# Shaping a minibinder against a KTSC domain

The surface in question was a mostly helical patch, with a short loop running through it, on a KTSC domain-containing protein from Alteribacter. It mixed small and hydrophobic residues with polar and charged ones. The binder was an 82-residue minibinder, and a script chose its swaps, applying each step to the current lead, meaning the best design up to that point.

Target sequence, possibly one domain of the full protein: MEMEFVQINDQQVKSLAYDDMNQQLHVRYQNGEYLVYYGVKKADYVALQGTADTAGFIDSKIALDYRSERMN

Starting binder: MPSREEIREAMRVVDEYIDRMDREEIRELIREVAEIAPGARPLEEIEGVDMAKAALYIHIFNALSSGQLELFRRIMRIVRSR

This is the structural model for those sequences.
Amino acid sequence: MEMEFVQINDQQVKSLAYDDMNQQLHVRYQNGEYLVYYGVKKADYVALQGTADTAGFIDSKIALDYRSERMN
Amino acid sequence: MPSREEIREAMRVVDEYIDRMDREEIRELIREVAEIAPGARPLEEIEGVDMAKAALYIHIFNALSSGQLELFRRIMRIVRSR
């Protein structure tokens, strides 16, 4: 399966990828961190793409609702 | 600045109201919110409860994170009017 990272214009978030089949949100940060959030509903990913503050939305919604794992 | 808990609660309220609405009510809600909050998604792209929630999450988060508390209150008033 191919998953494509979308570049984000944000001071903290570098890029996002959403694996729809497995409901996993991949977040690459400008500081080099790479996290995966599990069980992320499509609506939350769509909202994340539409917000003006990507890192803030992750902190206030995604991180509170979903478990994560640092991949690096 | 609103706390993460305040944002989460607002989104929970949206979830409860959207879950009780039919498709036509959701379209009207989104249209009303779009009239006061720029950047609303086009109606033809709202194809279900999940997409309606996404549109409202965006508006609520953007209003709160930018300190536009009056806009936030107006959005929530529209949601609760249903």
């Amino acid at each position: 399966m191919e998953m494509e990272f979308v570049q984000i214009n944000d001071q903290q978030v570098k890029s996002l990828a959403y694996d729809d089949m497995n409901q996993q949100l991949h977040v690459r940060y400008q500081n080099g961190e790479y996290l995966v959030y599990y069980g992320v509903k499509k609506a939350d990913y769509v909202a994340l793409q539409g917000t003006a503050d990507t890192a803030g939305f992750i902190d206030s919604k995604i991180a509170l609702d979903y478990r994560s794992e640092r991949m690096n | 600045m609103p706390s993460r808990e305040e944002i989460r609660e607002a989104m929970r309220v949206v979830d409860e109201y959207i879950d009780r609405m039919d498709r036509e009510e959701i379209r009207e809600l989104i249209r009303e919110v779009a009239e006061i909050a720029p950047g609303a998604r086009p109606l033809e792209e709202i194809e279900g409860v999940d997409m309606a929630k996404a549109a409202l999450y965006i508006h609520i988060f953007n209003a709160l994170s930018s300190g536009q508390l009056e806009l936030f209150r107006r959005i929530m008033r529209i949601v609760r009017s249903r």

All structures and binding effects described here were computed, not measured.

## Step 1: A54→Q

Compared with the starting design, A54→Q in the binder's third helix produced looser predicted binding. Neither version could be placed on the target with confidence, so there were no contacts to explain why the longer, polar side chain fared worse. The starting design remained the current lead.

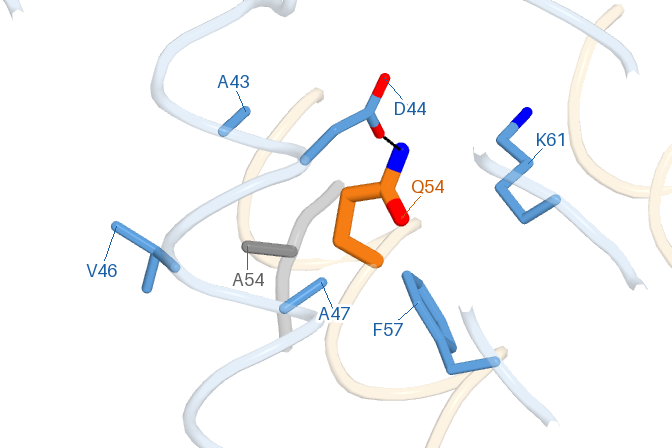
Binder A54→Q, with the old side chain in gray, the new one in orange and target A43, D44, V46, A47, F57 and K61 in blue. Only one of the repeated predictions is pictured each time, with dashes for its possible hydrogen bonds; the text follows the consensus of the predictions, so the two can differ.

## Step 2: A54→V

The sequence containing A54→V was predicted to bind more loosely and was dropped. Valine branches close to the backbone and suits helices less well than alanine, a possible reason, though the binder's placement was again uncertain.

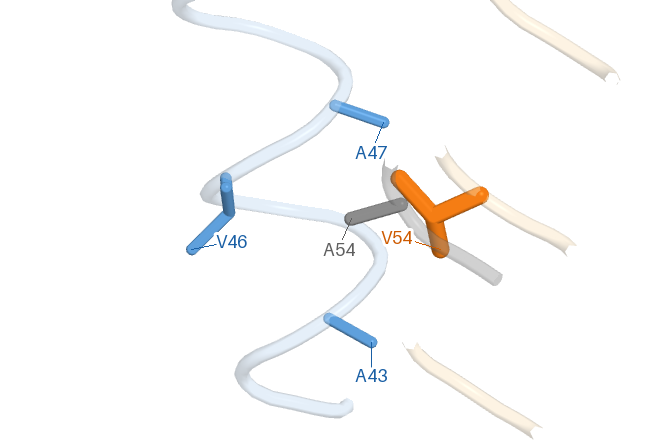
Binder A54→V beside target A43, V46 and A47.

## Step 3: A54→N

The computed effect of A54→N was unfavorable for binding, so alanine stayed. There was still no reliable model of the complex, but all three replacements were larger and less helix-friendly than alanine, and either property may have mattered.

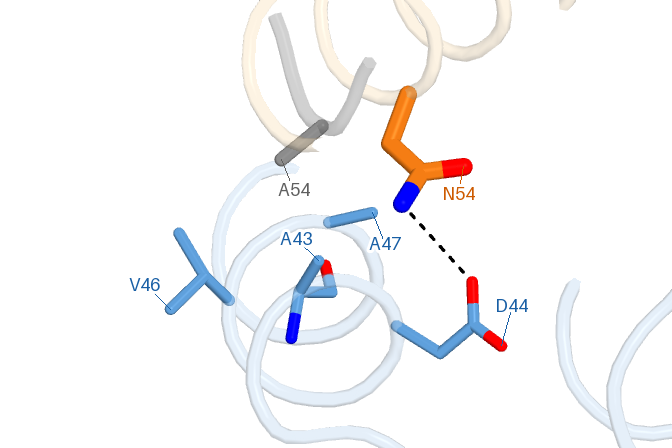
Binder A54→N beside target A43, D44, V46 and A47.

## Step 4: I58→A

Predicted binding by the I58→A variant resembled that of the current lead, and the swap was not kept. With neither design docking convincingly, trimming this third-helix side chain revealed little about its role.

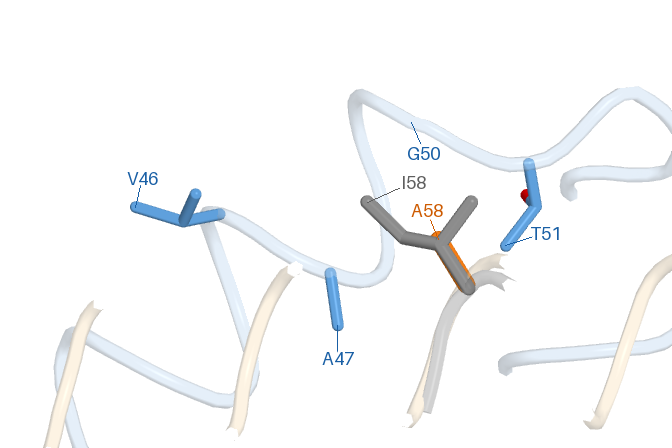
Binder I58→A beside target V46, A47, G50 and T51.

## Step 5: R41→P and Y57→A

Together, R41→P and Y57→A produced tighter predicted binding, and this variant became the current lead. The binder now took up a well-defined position on the target. Its P41, in a loop, made no consistent contact, while its A57, in the third helix, rested against target K61.

Removing the bulky tyrosine may have let the helix settle closer, or proline may have stiffened the loop. Neither swap was tried alone, so the credit could not be divided.

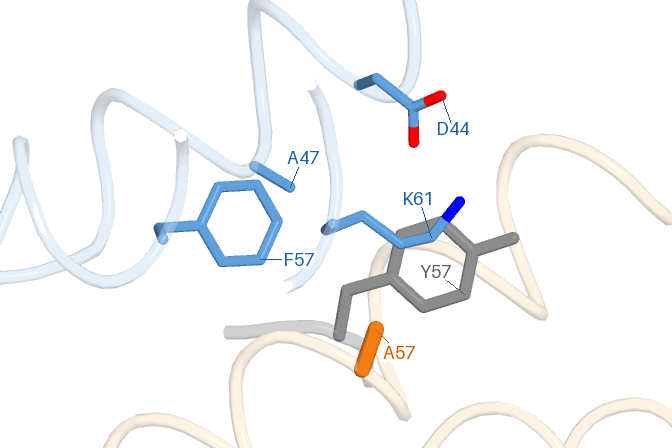
Binder Y57→A beside target D44, A47, F57 and K61.

## Step 6: R12→G and D50→E

The sequence containing R12→G and D50→E was modelled as binding about as tightly as the current lead, and neither swap was kept. In the binder's first helix, R12 had only grazed target L64, and glycine made no lasting contact. In the third helix, E50 preserved D50's packing and salt bridge with target K41, as one might expect when one acid replaces another. Binder R8 also gained a salt bridge to target D65, with no evident net benefit.

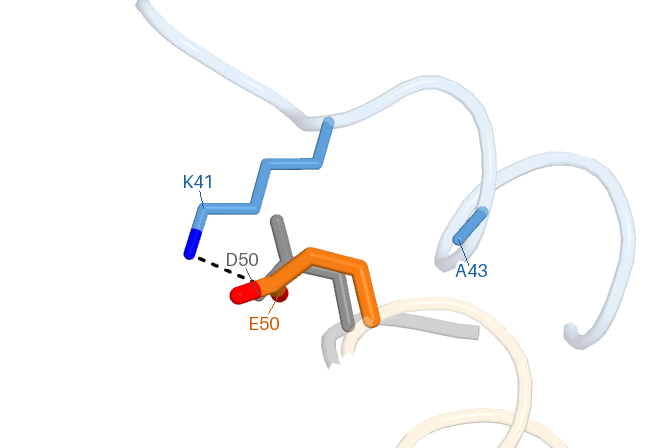
Binder D50→E beside target K41 and A43.

## Step 7: F61→H

The predicted effect of F61→H was strongly unfavorable, and the swap was discarded. From the binder's third helix, F61 had nestled against target T51, D53, G56, F57 and S60. With histidine, the binder lost its well-defined placement. Target G56 has no side chain and probably left room for a broad hydrophobic ring, a space that the smaller, more polar histidine would fill poorly.

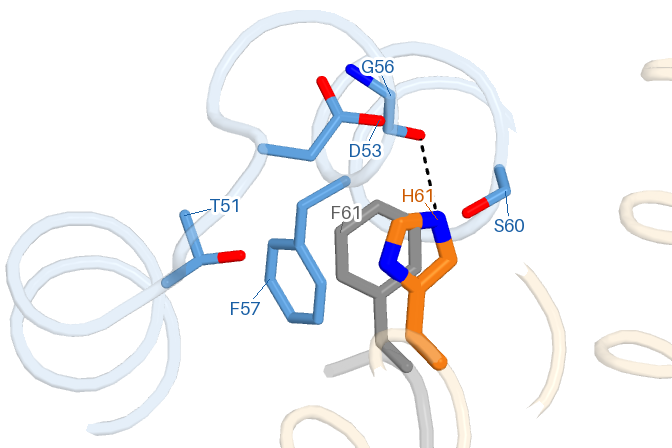
Binder F61→H among target T51, D53, G56, F57 and S60.

## Step 8: I58→M

Predicted binding by the I58→M variant surpassed that of the current lead, which it replaced. Binder I58 had touched target A47, G50, T51 and F57, whereas methionine touched only A47 and G50. Binder R4 also lost its salt bridge to target D59.

The contacts therefore did not explain the gain. Perhaps a flexible, unbranched hydrophobic chain sat more comfortably in the helix and against these small target residues.

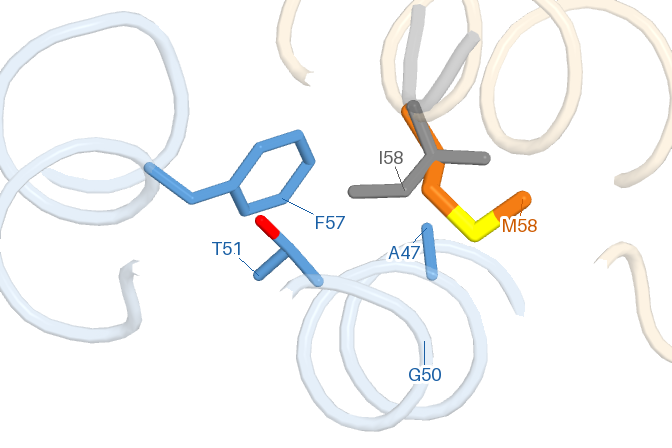
Binder I58→M beside target A47, G50, T51 and F57.

## Step 9: F61→H alongside M58

Tried again with M58 in place, F61→H produced looser predicted binding, so phenylalanine stayed. This time the binder held a clear position. Histidine lay against target G56 and F57 and hydrogen-bonded to S60, but gave up phenylalanine's packing with T51, D53 and S60.

Elsewhere, binder R4 regained its salt bridge to target D59, binder A57 reached target F57, and binder N62 traded packing against target T51 for a hydrogen bond to the backbone of target A52. These additions apparently could not make up for the lost ring packing.

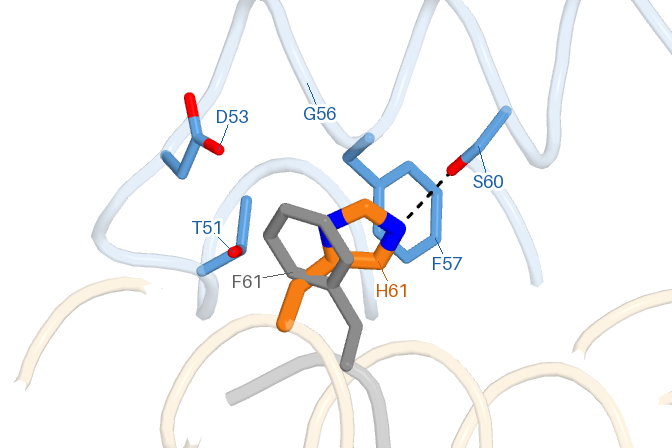
Binder F61→H among target T51, D53, G56, F57 and S60.

## Step 10: R8→N

The sequence containing R8→N was predicted to bind more loosely and was set aside. From the binder's first helix, R8 had leaned on target L64, which asparagine only brushed. Arginine's long hydrocarbon stem can pack against a leucine, so lost reach was a plausible cause, although the swap removed a charge too.

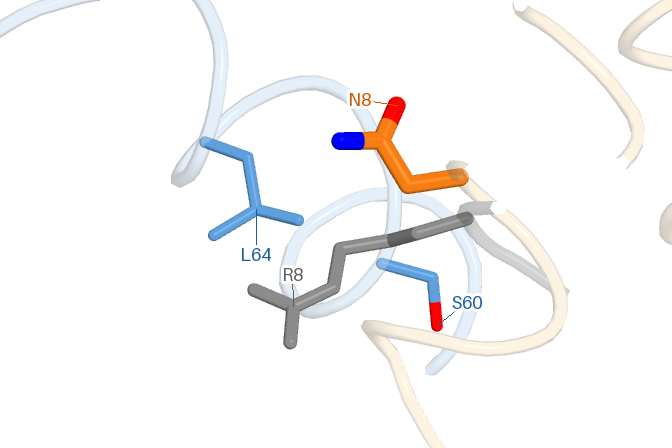
Binder R8→N beside target S60 and L64.

## Step 11: N62→T

The modelled effect of N62→T was unfavorable, and the current lead stood. In the binder's third helix, N62 had packed against target T51 and hydrogen-bonded to both T51 and the backbone of target G50. Threonine kept none of this, probably because its short, branched side chain could not carry a polar group far enough. The salt bridge from binder R4 to target D59 returned but did not rescue the variant.

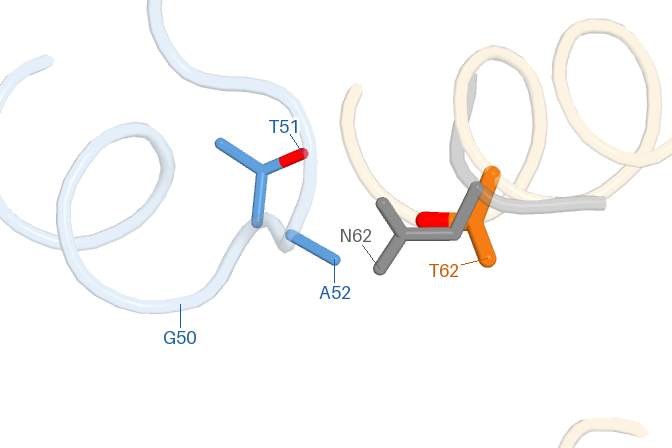
Binder N62→T beside target G50, T51 and A52.

## Step 12: H59→F

Computed binding by the H59→F variant surpassed that of the current lead, and the swap was carried forward. Neither side chain at this third-helix position made steady contact with the target. Elsewhere, binder M58 gained packing against target F57 and binder R4 hydrogen-bonded to target Q12, while binder N62 lost its bond to the backbone of target G50. The benefit was presumably indirect, perhaps through better packing within the binder.

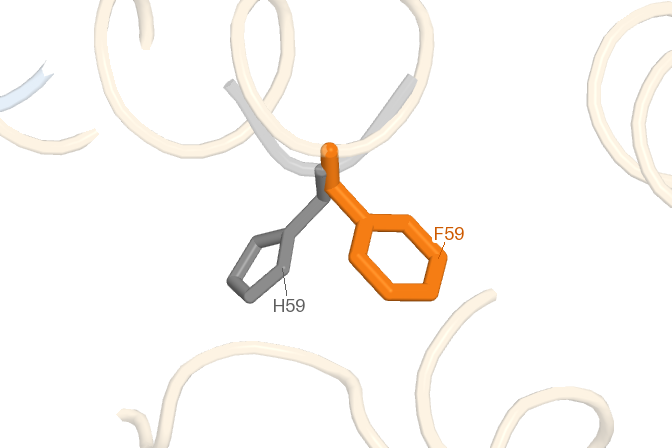
Binder H59→F, with no target residue close enough to be drawn.

## Step 13: R4→Y and M58→N

Together, R4→Y and M58→N produced much looser predicted binding, and both were rejected. In the binder's first helix, R4 had hydrogen-bonded to target Q12 and touched D59, while binder M58 had covered target A47, G50, T51 and F57. The variant could not be docked reliably.

A short polar amide might suit methionine's largely nonpolar patch poorly, and tyrosine removed a positive charge beside an acid. Either swap, or both, could have been responsible.

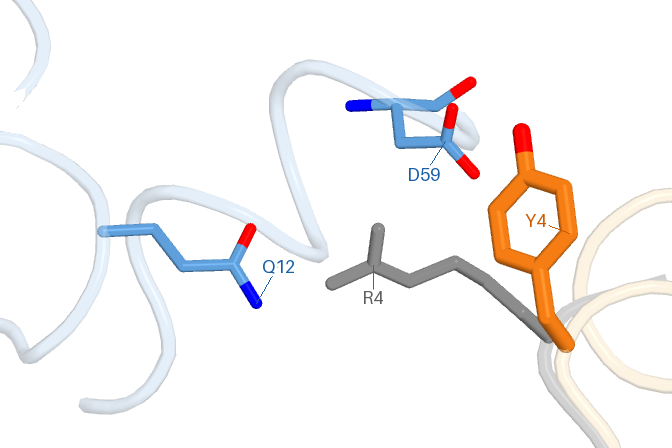
Binder R4→Y beside target Q12 and D59, with the variant laid onto the earlier design's pose.

## Step 14: F61→Y

The sequence containing F61→Y was predicted to bind far more loosely and was dropped. Tyrosine kept phenylalanine's packing against target D53, G56, F57 and S60, and even added a hydrogen bond to D53. Meanwhile, binder R4 lost its bond to target Q12, and binder R8 came away from target S60.

Those changes hardly explained so large a drop. Taken with the histidine results, it suggested that a polar group on this ring was costly, possibly because it had to shed water to fit.

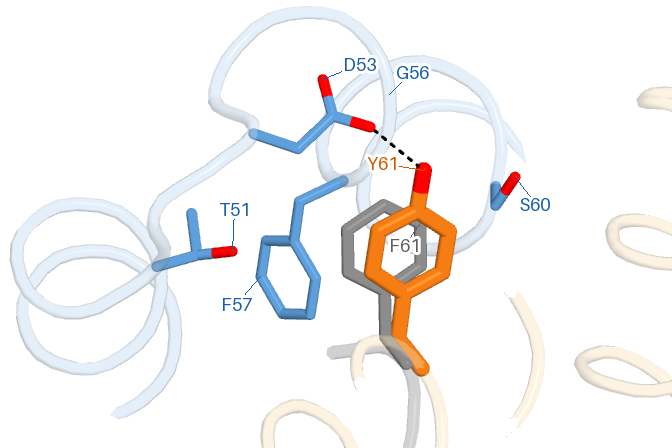
Binder F61→Y among target T51, D53, G56, F57 and S60.

## Step 15: M11→K

The computed effect of M11→K was strongly unfavorable, so methionine stayed. In the binder's first helix, M11 had rested against target S60, and with lysine no dependable binding position emerged. A charge in a partly buried spot may have disturbed the interface or the binder's own fold.

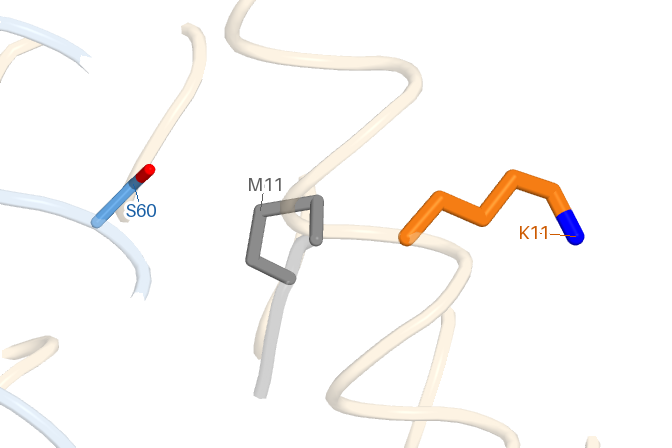
Binder M11→K beside target S60.

## Step 16: N62→D

Predicted binding by the N62→D variant surpassed that of the current lead, and the swap was kept. Aspartate, nearly the same shape as asparagine, retained the packing and hydrogen bond with target T51 and added a bond to the backbone of target A52. Binder S65 gained a hydrogen bond to target D53, while binder R4 lost its bond to target Q12. A carboxylate is a strong hydrogen-bond acceptor, which probably suited the donors on this target loop.

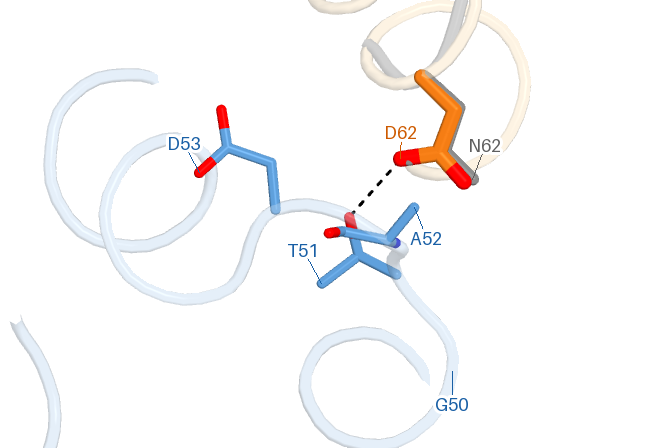
Binder N62→D beside target G50, T51, A52 and D53.

## Step 17: D15→T

D15→T in the binder's first helix produced roughly equivalent predicted binding and was not adopted. Aspartate had packed against target K61 and formed a salt bridge with it, but also sat near the negative charge of target D65. Threonine touched target L64 instead. Losing an attraction and a repulsion while gaining some packing may have balanced out.

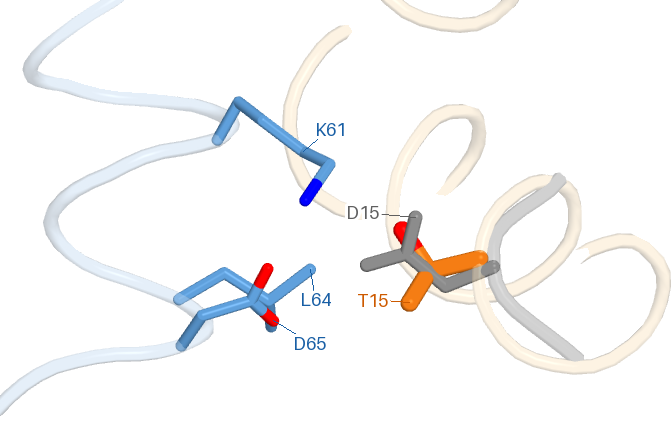
Binder D15→T beside target K61, L64 and D65.

## The final design

The best design overall came from step 16 and carried R41→P, Y57→A, I58→M, H59→F and N62→D. Its predicted binding was far better than the starting design's, and its interface was modelled with confidence.

Final binder: MPSREEIREAMRVVDEYIDRMDREEIRELIREVAEIAPGAPPLEEIEGVDMAKAALAMFIFDALSSGQLELFRRIMRIVRSR

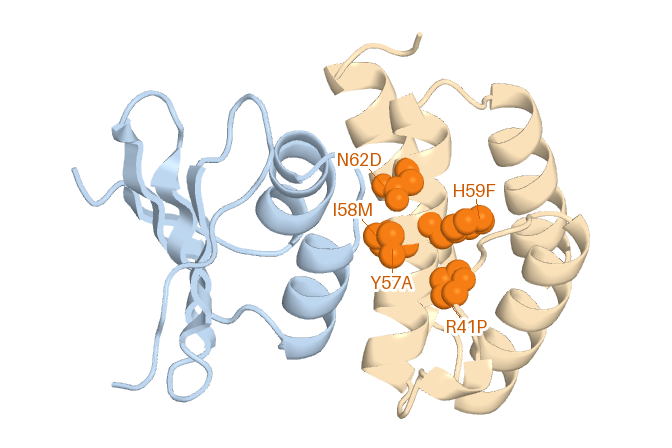
The whole final complex, with the target in pale blue, the binder in pale orange and side chains that differ from the start as orange spheres.

## What this target wants from a binder

The predictions favored a hydrophobic center on the binder's third helix. Phenylalanine at position 61 lay over target D53, G56, F57 and S60, and methionine at 58 covered target A47, G50, T51 and F57. Nearby, binder M51 touched target A43 and V46, and alanine at 54 met target A43. Binder A57 lay against target K61, though it was tested only together with P41. Phenylalanine was also preferred at binder position 59, without steady target contact.

Beside that center, the predictions favored hydrogen bonds to the target loop, with binder D62 engaging T51 and A52, and binder S65 engaging D53. On the first helix, they favored long arginine over asparagine at 8 and nonpolar methionine over lysine at 11. Salt bridges completed the final model, from binder R4 and R8 to target D59, binder D15 to target K61, and binder D50 to target K41. Binder positions 12, 15 and 50 nevertheless tolerated the swaps tried.

The predictions argued against polar rings at binder position 61, lysine at 11, threonine at 62 and the pairing of Y4 with N58. Larger residues at 54 were disfavored too, though they were tried only before the binder had a clear placement. An added hydrogen bond or salt bridge was no guarantee of tighter predicted binding, especially when it came with a more polar ring at the center of the interface.